Substitutions in an antibody Fv designed against SdhE

The target was the FAD assembly factor SdhE from Alphaproteobacteria.

Target sequence: MTSEKLSNRARRLIYQASYTGMKETDLLLGHFAKVHLPDLNDNELDDFEALLKVGDPIIYAWVMEKEPVPMHYNTRVFQLIKKFKKI

Starting Fv, with the heavy chain (HC) and light chain (LC) each numbered sequentially: VH: QVQLVESGGGVVQPGRSLRLSCAASGFTFSSYDMHWVRQAPGKGLEWVAVMAHSFGIIDYVDSVKGRFTISRDNSKNTLYLQMNRLRAEDTAVYYCARYSKYDDDSSGYIYYEGLDVWGQGTTVTVSS VL: DIQMTQSPSSLSASVGDRVTITCRASQGIKNKLGWYQQKPGKAPKRLIYAASSLSSGVPSRFSGSGSGTEFTLTISSVQPEDFVTYYCLQYWALPFTFGGGTKVEIK

Predicted complex (target, then binder):
């Protein structure tokens, strides 16, 4: 994946997702964003951006199923992230 | 000691080009994101561009897109800004700056907290 | 883009005064705000990161507070070397954006 395929919005979201703090979440969300954001529509990009605002420890707990994800955040994008994760 | 030193500024006519360099020392240059920030005479600070160390991310402020190109040469510990089709409003002191990075092993976090190291700047003047 | 509104644009103070500078973000930026000091003819220097954390080597008279959209820099007892210009920077989202600056002048 190269930056040449990315929209301006997607590029900036990949940057934001890669440098939020928690190492495991940064790697997961950074790699997910690089692979998937080019193919997301605007509503799905909105959903991804909303997840970033929640915060890394909370997202990690949802993805690892340590806490249930609230209905509002249980979007197609969230399900793609769960499927993308690797242990 | 961590240090950034810019060079390549000068006086040029509108429409011409300049290439700025930023020489880095005292840290592992290849592992840091690097930024350019400028300041027009008597004005505030304006972010210009970022060159991320990973994921291939490059980005620019809208006013310079298509005219400026950021690049880096990790073997020379040097960041570059190629400035083409310069305009009068590009007149500024240009700073390179390092995006801060602190790896806290005890927390499992890497803290990225703004621009912690700056060069002293190089002046670009675009005048007819 | 996230706009940063910094106020005041200038202020006058006497040595020993308490000085407060504010920045307001156009949207939430959590704690991803830094405060920078710039002396004439010099590069900016980071004073505060993460809204409230003091950078190494910065005197304890400087403090930061706030989160989300409203942030303050406080100098508890301003010293002669503090009569310079200050900027906030949001680094939550690209493009990074600075406040317009506050010039602190001797009364």
């Amino acid at each position: 994946m190269t930056s040449e395929k990315l929209s301006n919005r997607a590029r900036r979201l990949i940057y934001q997702a890669s440098y939020t703090g928690m190492k495991e979440t940064d790697l997961l969300l950074g790699h997910f964003a690089k692979v998937h954001l080019p193919d997301l529509n605007d509503n799905e990009l909105d959903d991804f951006e909303a997840l970033l605002k929640v915060g890394d420890p909370i997202i990690y707990a949802w993805v690892m199923e340590k806490e249930p994800v609230p209905m509002h955040y249980n979007t197609r994008v969230f399900q793609l992230i769960k499927k993308f994760k690797k242990i | 000691q961590v240090q950034l030193v810019e060079s390549g500024g000068g006086v040029v006519q509108p429409g011409r080009s300049l290439r700025l360099s930023c020489a880095a020392s005292g840290f592992t240059f290849s592992s840091y994101d690097m930024h350019w920030v400028r300041q027009a005479p008597g004005k505030g600070l304006e972010w210009v561009a970022v060159m991320a160390h990973s994921f291939g991310i490059i980005d620019y402020v809208d006013s310079v897109k298509g005219r400026f190109t950021i690049s880096r040469d990790n073997s020379k510990n040097t960041l570059y800004l190629q400035m083409n089709r310069l305009r009068a409003e590009d007149t500024a002191v240009y700073y390179c700056a390092r995006y801060s990075k602190y790896d806290d092993d005890s927390s499992g976090y890497i803290y990225y907290e703004g621009l912690d190291v700056w060069g002293q700047g190089t002046t670009v003047t675009v005048s007819s | 883009d996230i706009q940063m509104t910094q106020s005041p644009s200038s202020l006058s103070a006497s040595v020993g005064d308490r000085v407060t500078i504010t920045c307001r973000a156009s949207q939430g930026i959590k704690n991803k705000l830094g405060w920078y000091q710039q002396k004439p003819g010099k590069a900016p220097k980071r004073l505060i990161y993460a809204a409230s954390s003091l950078s190494s080597g910065v005197p304890s008279r400087f403090s930061g507070s706030g989160s989300g959209t409203e942030f303050t820099l406080t100098i508890s007892s301003v010293q002669p070397e503090d009569f310079v210009t200050y900027y906030c920077l949001q680094y939550w989202a690209l493009p990074f954006t600075f406040g317009g600056g506050t010039k602190v002048e001797i009364k």

All structures were computed, and the effect of each substitution was judged from the predicted interface, not measured.

The first variant carried HC D59G in CDR-H2. The starting design could not be placed reliably on the target, so the aspartate had no assignable partners. The substitution was predicted to be harmful. The pose remained uncertain with glycine, leaving no contacts to explain the result, and the starting design remained the running best.

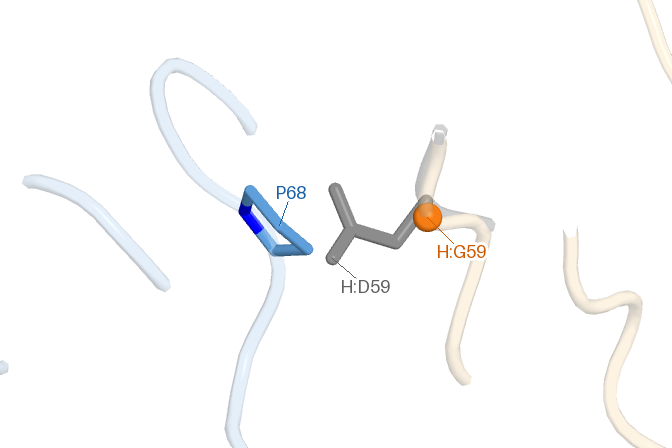
HC D59G near target P68, with the old binder laid onto the new pose; in the close-ups the old side chain is gray, the new one orange and target residues blue. Each close-up shows one of several predicted models, with close polar atoms joined by dashes; some don't hold up in repeat predictions, and the text doesn't count them.

HC A52P and HC G56D were made together in CDR-H2, again at positions with no known contacts. The pair was predicted to be harmless but brought no clear gain, and was not kept. HC P52 had no consistent partner, while HC D56 lay against target K34 and formed a salt bridge with it. That charge pairing did not translate into a better design, though the proline's effect could not be separated from it.

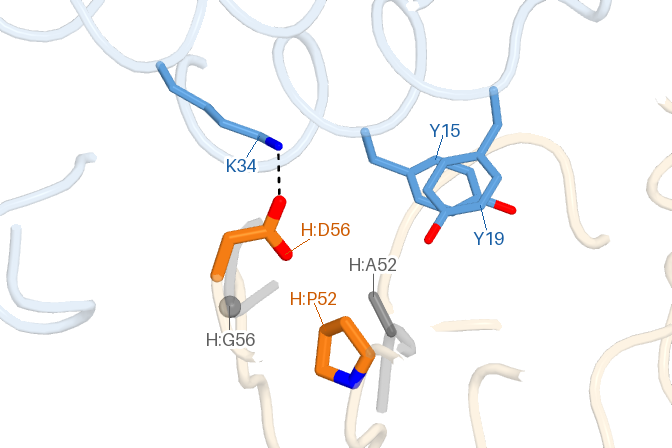
HC G56D and HC A52P, with target Y15, Y19 and K34.

HC G108R replaced a CDR-H3 glycine, also without defined contacts in the starting design. This substitution was predicted to be helpful, and the variant became the running best. The binder now had a defined pose, in which the arginine rested against target M22 and E24, formed a salt bridge with E24 and shared a backbone-to-backbone hydrogen bond with target K23. A long, positive side chain reaching the glutamate probably helped to anchor the loop.

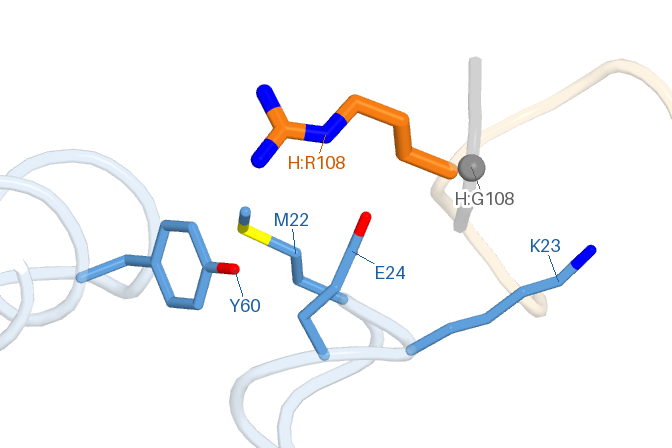
HC G108R, with target M22, K23, E24 and Y60.

HC I57Y changed a CDR-H2 isoleucine that sat against I14 and Y15 on a target helix. Tyrosine was predicted to be harmful here and was dropped. The variant could no longer be positioned with confidence. Its larger, hydroxyl-bearing ring may have been a poor match for a spot suited to a compact hydrophobic side chain.

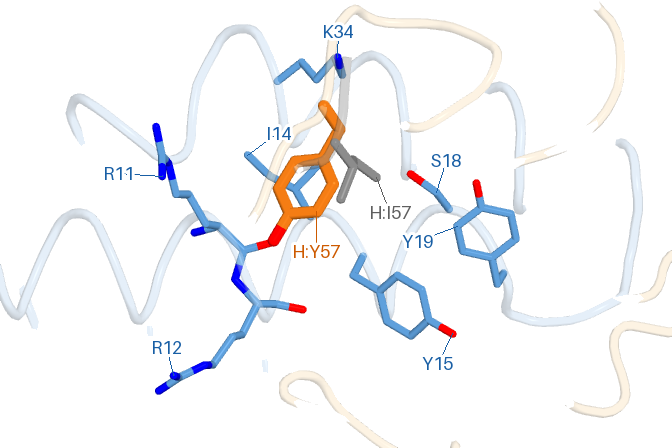
HC I57Y, with target R11, R12, I14, Y15, S18, Y19 and K34.

In HC H53T, the residue replaced was a CDR-H2 histidine in contact with target Y19. The change was predicted to be helpful and joined the running best. Threonine only grazed Y19, but neighboring HC S54 now lay against that tyrosine and made a backbone hydrogen bond to it. HC D62 gained a salt bridge with target R12, while HC R108 lost contact with target M22. The benefit seemed indirect, with the smaller side chain perhaps letting the loop settle more favorably around Y19.

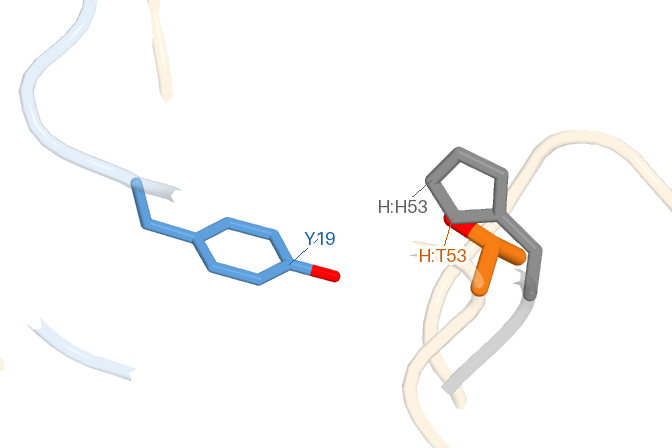
HC H53T, with target Y19.

LC F96I altered a CDR-L3 phenylalanine that rested on target Y15. It was predicted to be harmful, so phenylalanine stayed. Isoleucine made no lasting contact with the target, and HC Y99 also came away from target Y19. The shorter, branched side chain probably could not reach as far as the aromatic ring.

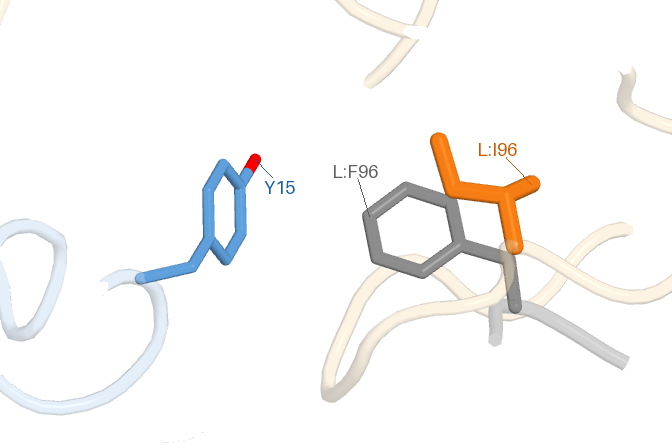
LC F96I, with target Y15.

LC L94V shortened a CDR-L3 leucine that lay against target R12 and Y15. The substitution was predicted to be strongly harmful and was discarded. Valine still touched both residues, and HC R108 even regained target M22, so the contacts did not explain the size of the loss. Leucine's length and shape may have given a closer fit.

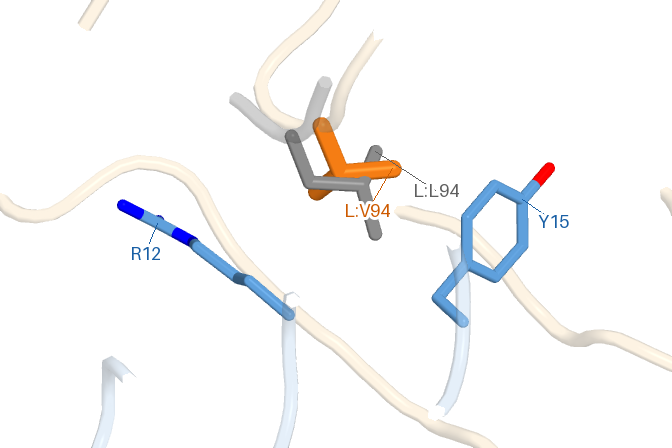
LC L94V, with target R12 and Y15.

LC F96M put methionine in place of the phenylalanine next to target Y15. The predicted effect was very harmful, and the running best was unchanged. Methionine just brushed Y15. HC Y99 again lost target Y19, and HC D104 lost its backbone hydrogen bond to target K23, although HC R108 picked up target M22 and HC Y109 picked up target G21. Taken with the isoleucine result, this suggested that the position needed a broad, rigid ring as well as hydrophobicity.

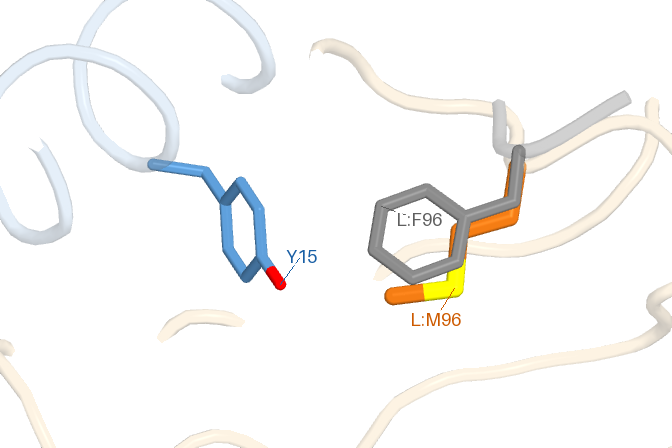
LC F96M, with target Y15.

HC S54V replaced the CDR-H2 serine that touched target Y19 and made a backbone hydrogen bond to it. Valine was predicted to be helpful and was carried forward. It preserved both interactions and also reached target S18, which HC F55 gave up as it gained target I14. HC I57 now contacted target R11, and HC I58 made a backbone hydrogen bond to that arginine. The serine hydroxyl was evidently dispensable, and a small nonpolar side chain probably sat better beside the tyrosine ring.

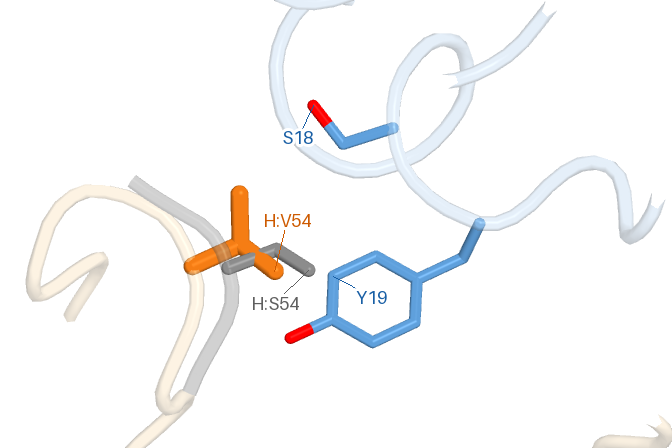
HC S54V, with target S18 and Y19.

LC A93S added a hydroxyl to a CDR-L3 alanine that made only glancing contact with target Q16. This was predicted to be harmful and was not retained. Serine touched Q16 just as lightly, and the contacts offered no explanation.

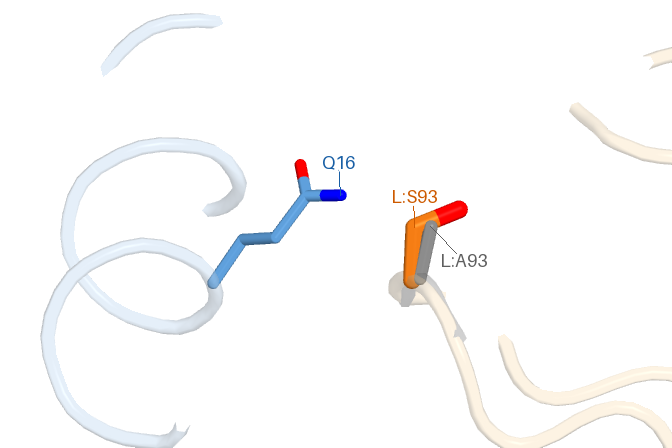
LC A93S, with target Q16.

HC I57N was made at the CDR-H2 isoleucine, which by now lay against target R11, I14 and Y15. Asparagine was predicted to be markedly harmful and was set aside. It only skimmed those residues. HC F55 lost target I14, HC D59 lost a salt bridge with target R11, and LC Q27 lost a hydrogen bond to target K53. A polar amide probably could not replace isoleucine's hydrophobic fit, and the earlier tyrosine result suggested that extra bulk was no substitute either.

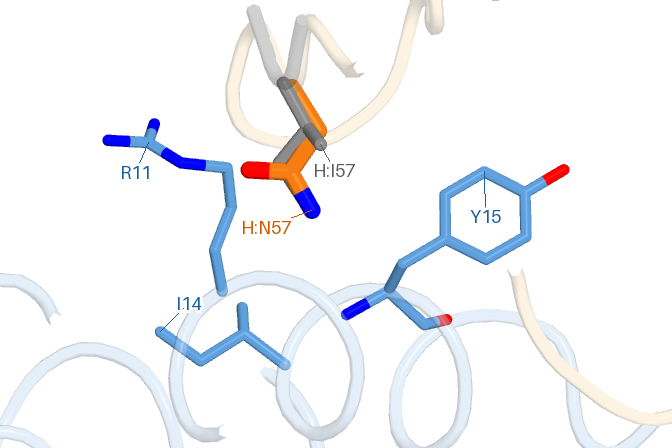
HC I57N, with target R11, I14 and Y15.

LC K30N in CDR-L1 was combined with LC A51I in CDR-L2. The lysine had rested against target K53 and hydrogen-bonded to its backbone, whereas the alanine had no regular partner. Together they were predicted to be helpful, and both entered the running best. LC N30 lightly touched target T20, and LC I51 remained out of steady contact. LC W92 exchanged target K53 for T20, LC K32 gained a hydrogen bond to the T20 backbone, and HC Y112 gained contact with target G21. Closer engagement of this target loop, perhaps with relief of repulsion between the lysines, could explain the gain, but neither substitution was tested alone.

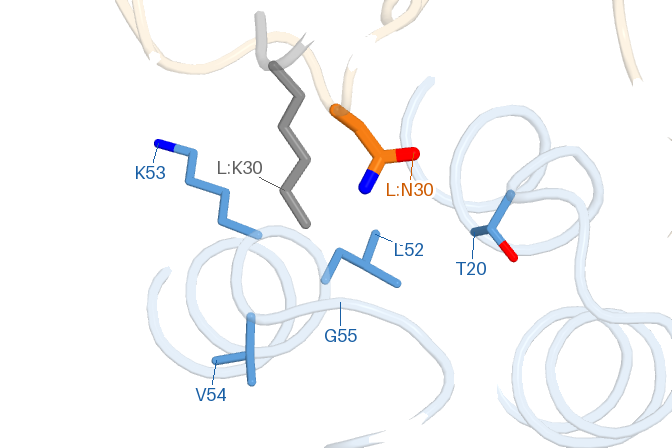
LC K30N, with target T20, L52, K53, V54 and G55.

HC Y99D and HC R108G were introduced together in CDR-H3. The tyrosine had lain against target Y19, and the arginine had made a salt bridge with target E24 and a backbone hydrogen bond with target K23. The combination was predicted to be severely harmful, and neither substitution was kept. HC D99 only grazed target Y15, while HC G108 retained the backbone bond but not the salt bridge. HC D104 and HC S107 lost their backbone hydrogen bonds to K23, and HC Y112 lost target G21, although HC D105 gained a salt bridge with K23. Removing both an aromatic contact and a charge pair probably loosened the loop. The earlier benefit of arginine suggested that its loss contributed, but the share of each substitution was unresolved.

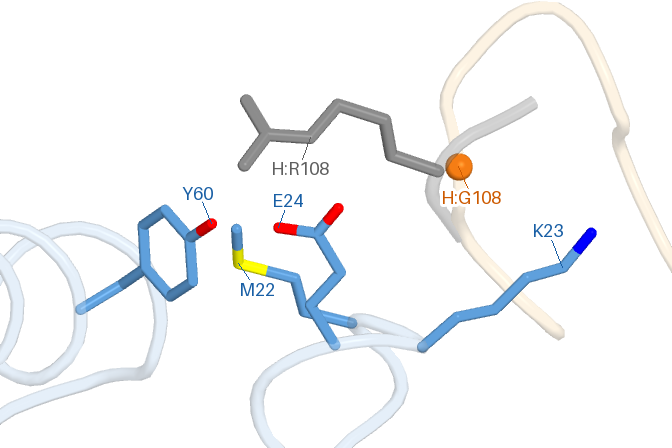
HC R108G, with target M22, K23, E24 and Y60.

LC L94E placed a negative charge at the leucine that contacted target R12 and Y15. The variant was dropped because glutamate was predicted to be highly harmful. No reliable pose remained. Although glutamate could in principle pair with R12, losing the nonpolar fit against Y15 and the arginine's stem probably mattered more.

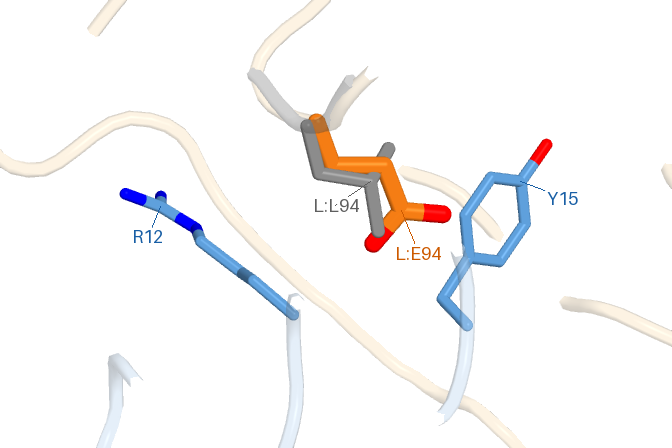
LC L94E, with target R12 and Y15 and the variant laid onto the earlier design's pose.

LC L94R put a positive charge at the same leucine, beside target R12 and Y15. It too was predicted to be strongly harmful and was discarded. The binder's placement again became uncertain. Repulsion from R12 may have contributed, but the losses with glutamate and valine pointed more generally to a need for leucine's size and nonpolar shape.

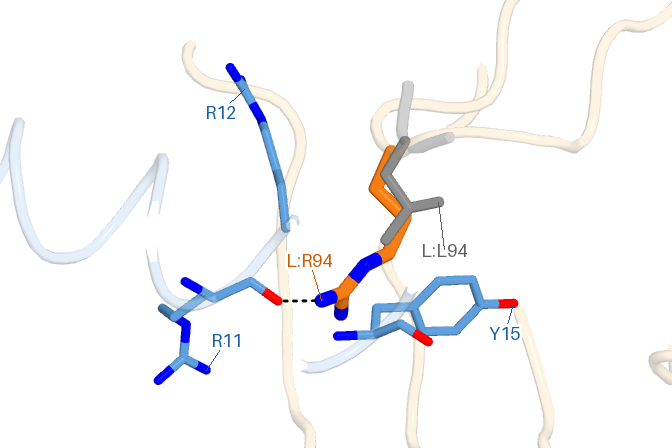
LC L94R, with target R11, R12 and Y15.

LC A93N and LC P95W were paired in CDR-L3, where the alanine had brushed target Q16 and the proline had sat against target R12. This variant was predicted to be harmful and did not displace the running best. Asparagine made fuller contact with R12 and Q16, but tryptophan hardly reached R12. HC D59 shifted its side-chain packing from R12 to target R11, HC Y60 lost a backbone hydrogen bond to R12, and HC A52 lost target Y15. Exchanging a loop-constraining proline for a bulky ring may have disturbed the region around R12, though the asparagine could also have been responsible.

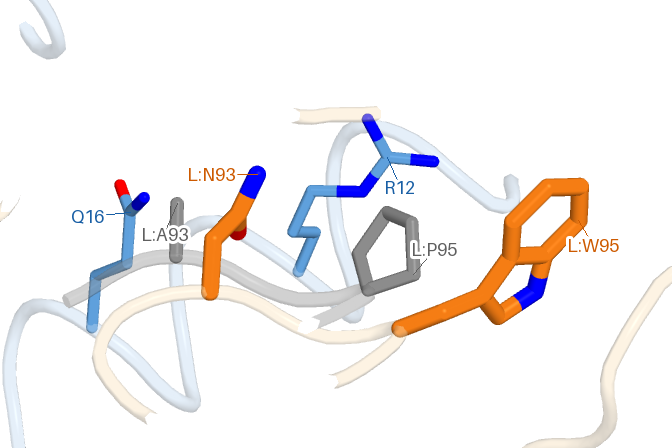
LC A93N and LC P95W, with target R12 and Q16.

The best design overall carried HC H53T, HC S54V, HC G108R, LC K30N and LC A51I. It had a confidently modelled interface and was predicted to be far better than the start.

Final sequence: VH: QVQLVESGGGVVQPGRSLRLSCAASGFTFSSYDMHWVRQAPGKGLEWVAVMATVFGIIDYVDSVKGRFTISRDNSKNTLYLQMNRLRAEDTAVYYCARYSKYDDDSSRYIYYEGLDVWGQGTTVTVSS VL: DIQMTQSPSSLSASVGDRVTITCRASQGINNKLGWYQQKPGKAPKRLIYAISSLSSGVPSRFSGSGSGTEFTLTISSVQPEDFVTYYCLQYWALPFTFGGGTKVEIK

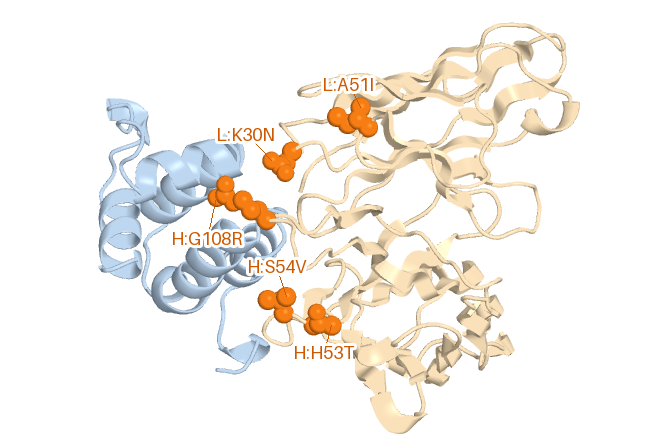
The whole final complex, with the target in pale blue, the binder in pale orange and side chains that differ from the start as orange spheres.

The predictions favored a binder that covered the target helix bearing R11, R12, I14 and Y15 and followed the adjoining loop from Y19 through to K23 and E24. Around Y15, they favored closely fitted hydrophobic side chains: isoleucine at HC 57, leucine at LC 94 and phenylalanine at LC 96. Around Y19, they favored the small HC T53 and nonpolar HC V54, with HC D33, HC Y99 and HC Y112 also contacting the tyrosine, although these last residues were not tested individually.

Complementary charges flanked this core in the final model. HC D59 paired with target R11 and R12, HC D62 and LC D1 with R12, and HC D103 with target K23, while arginine was favored at HC 108, opposite target E24. Backbone hydrogen bonds tied CDR-H3 to target G21 and K23, and LC K32 and LC W92 engaged target T20. The predictions argued against charge or a shorter side chain at LC 94, polar or bulky residues at HC 57, loss of the ring at LC 96, and the changes tried at LC 93 and LC 95. Even conservative hydrophobic swaps were disfavored around target Y15, where shape appeared to matter as much as chemical class.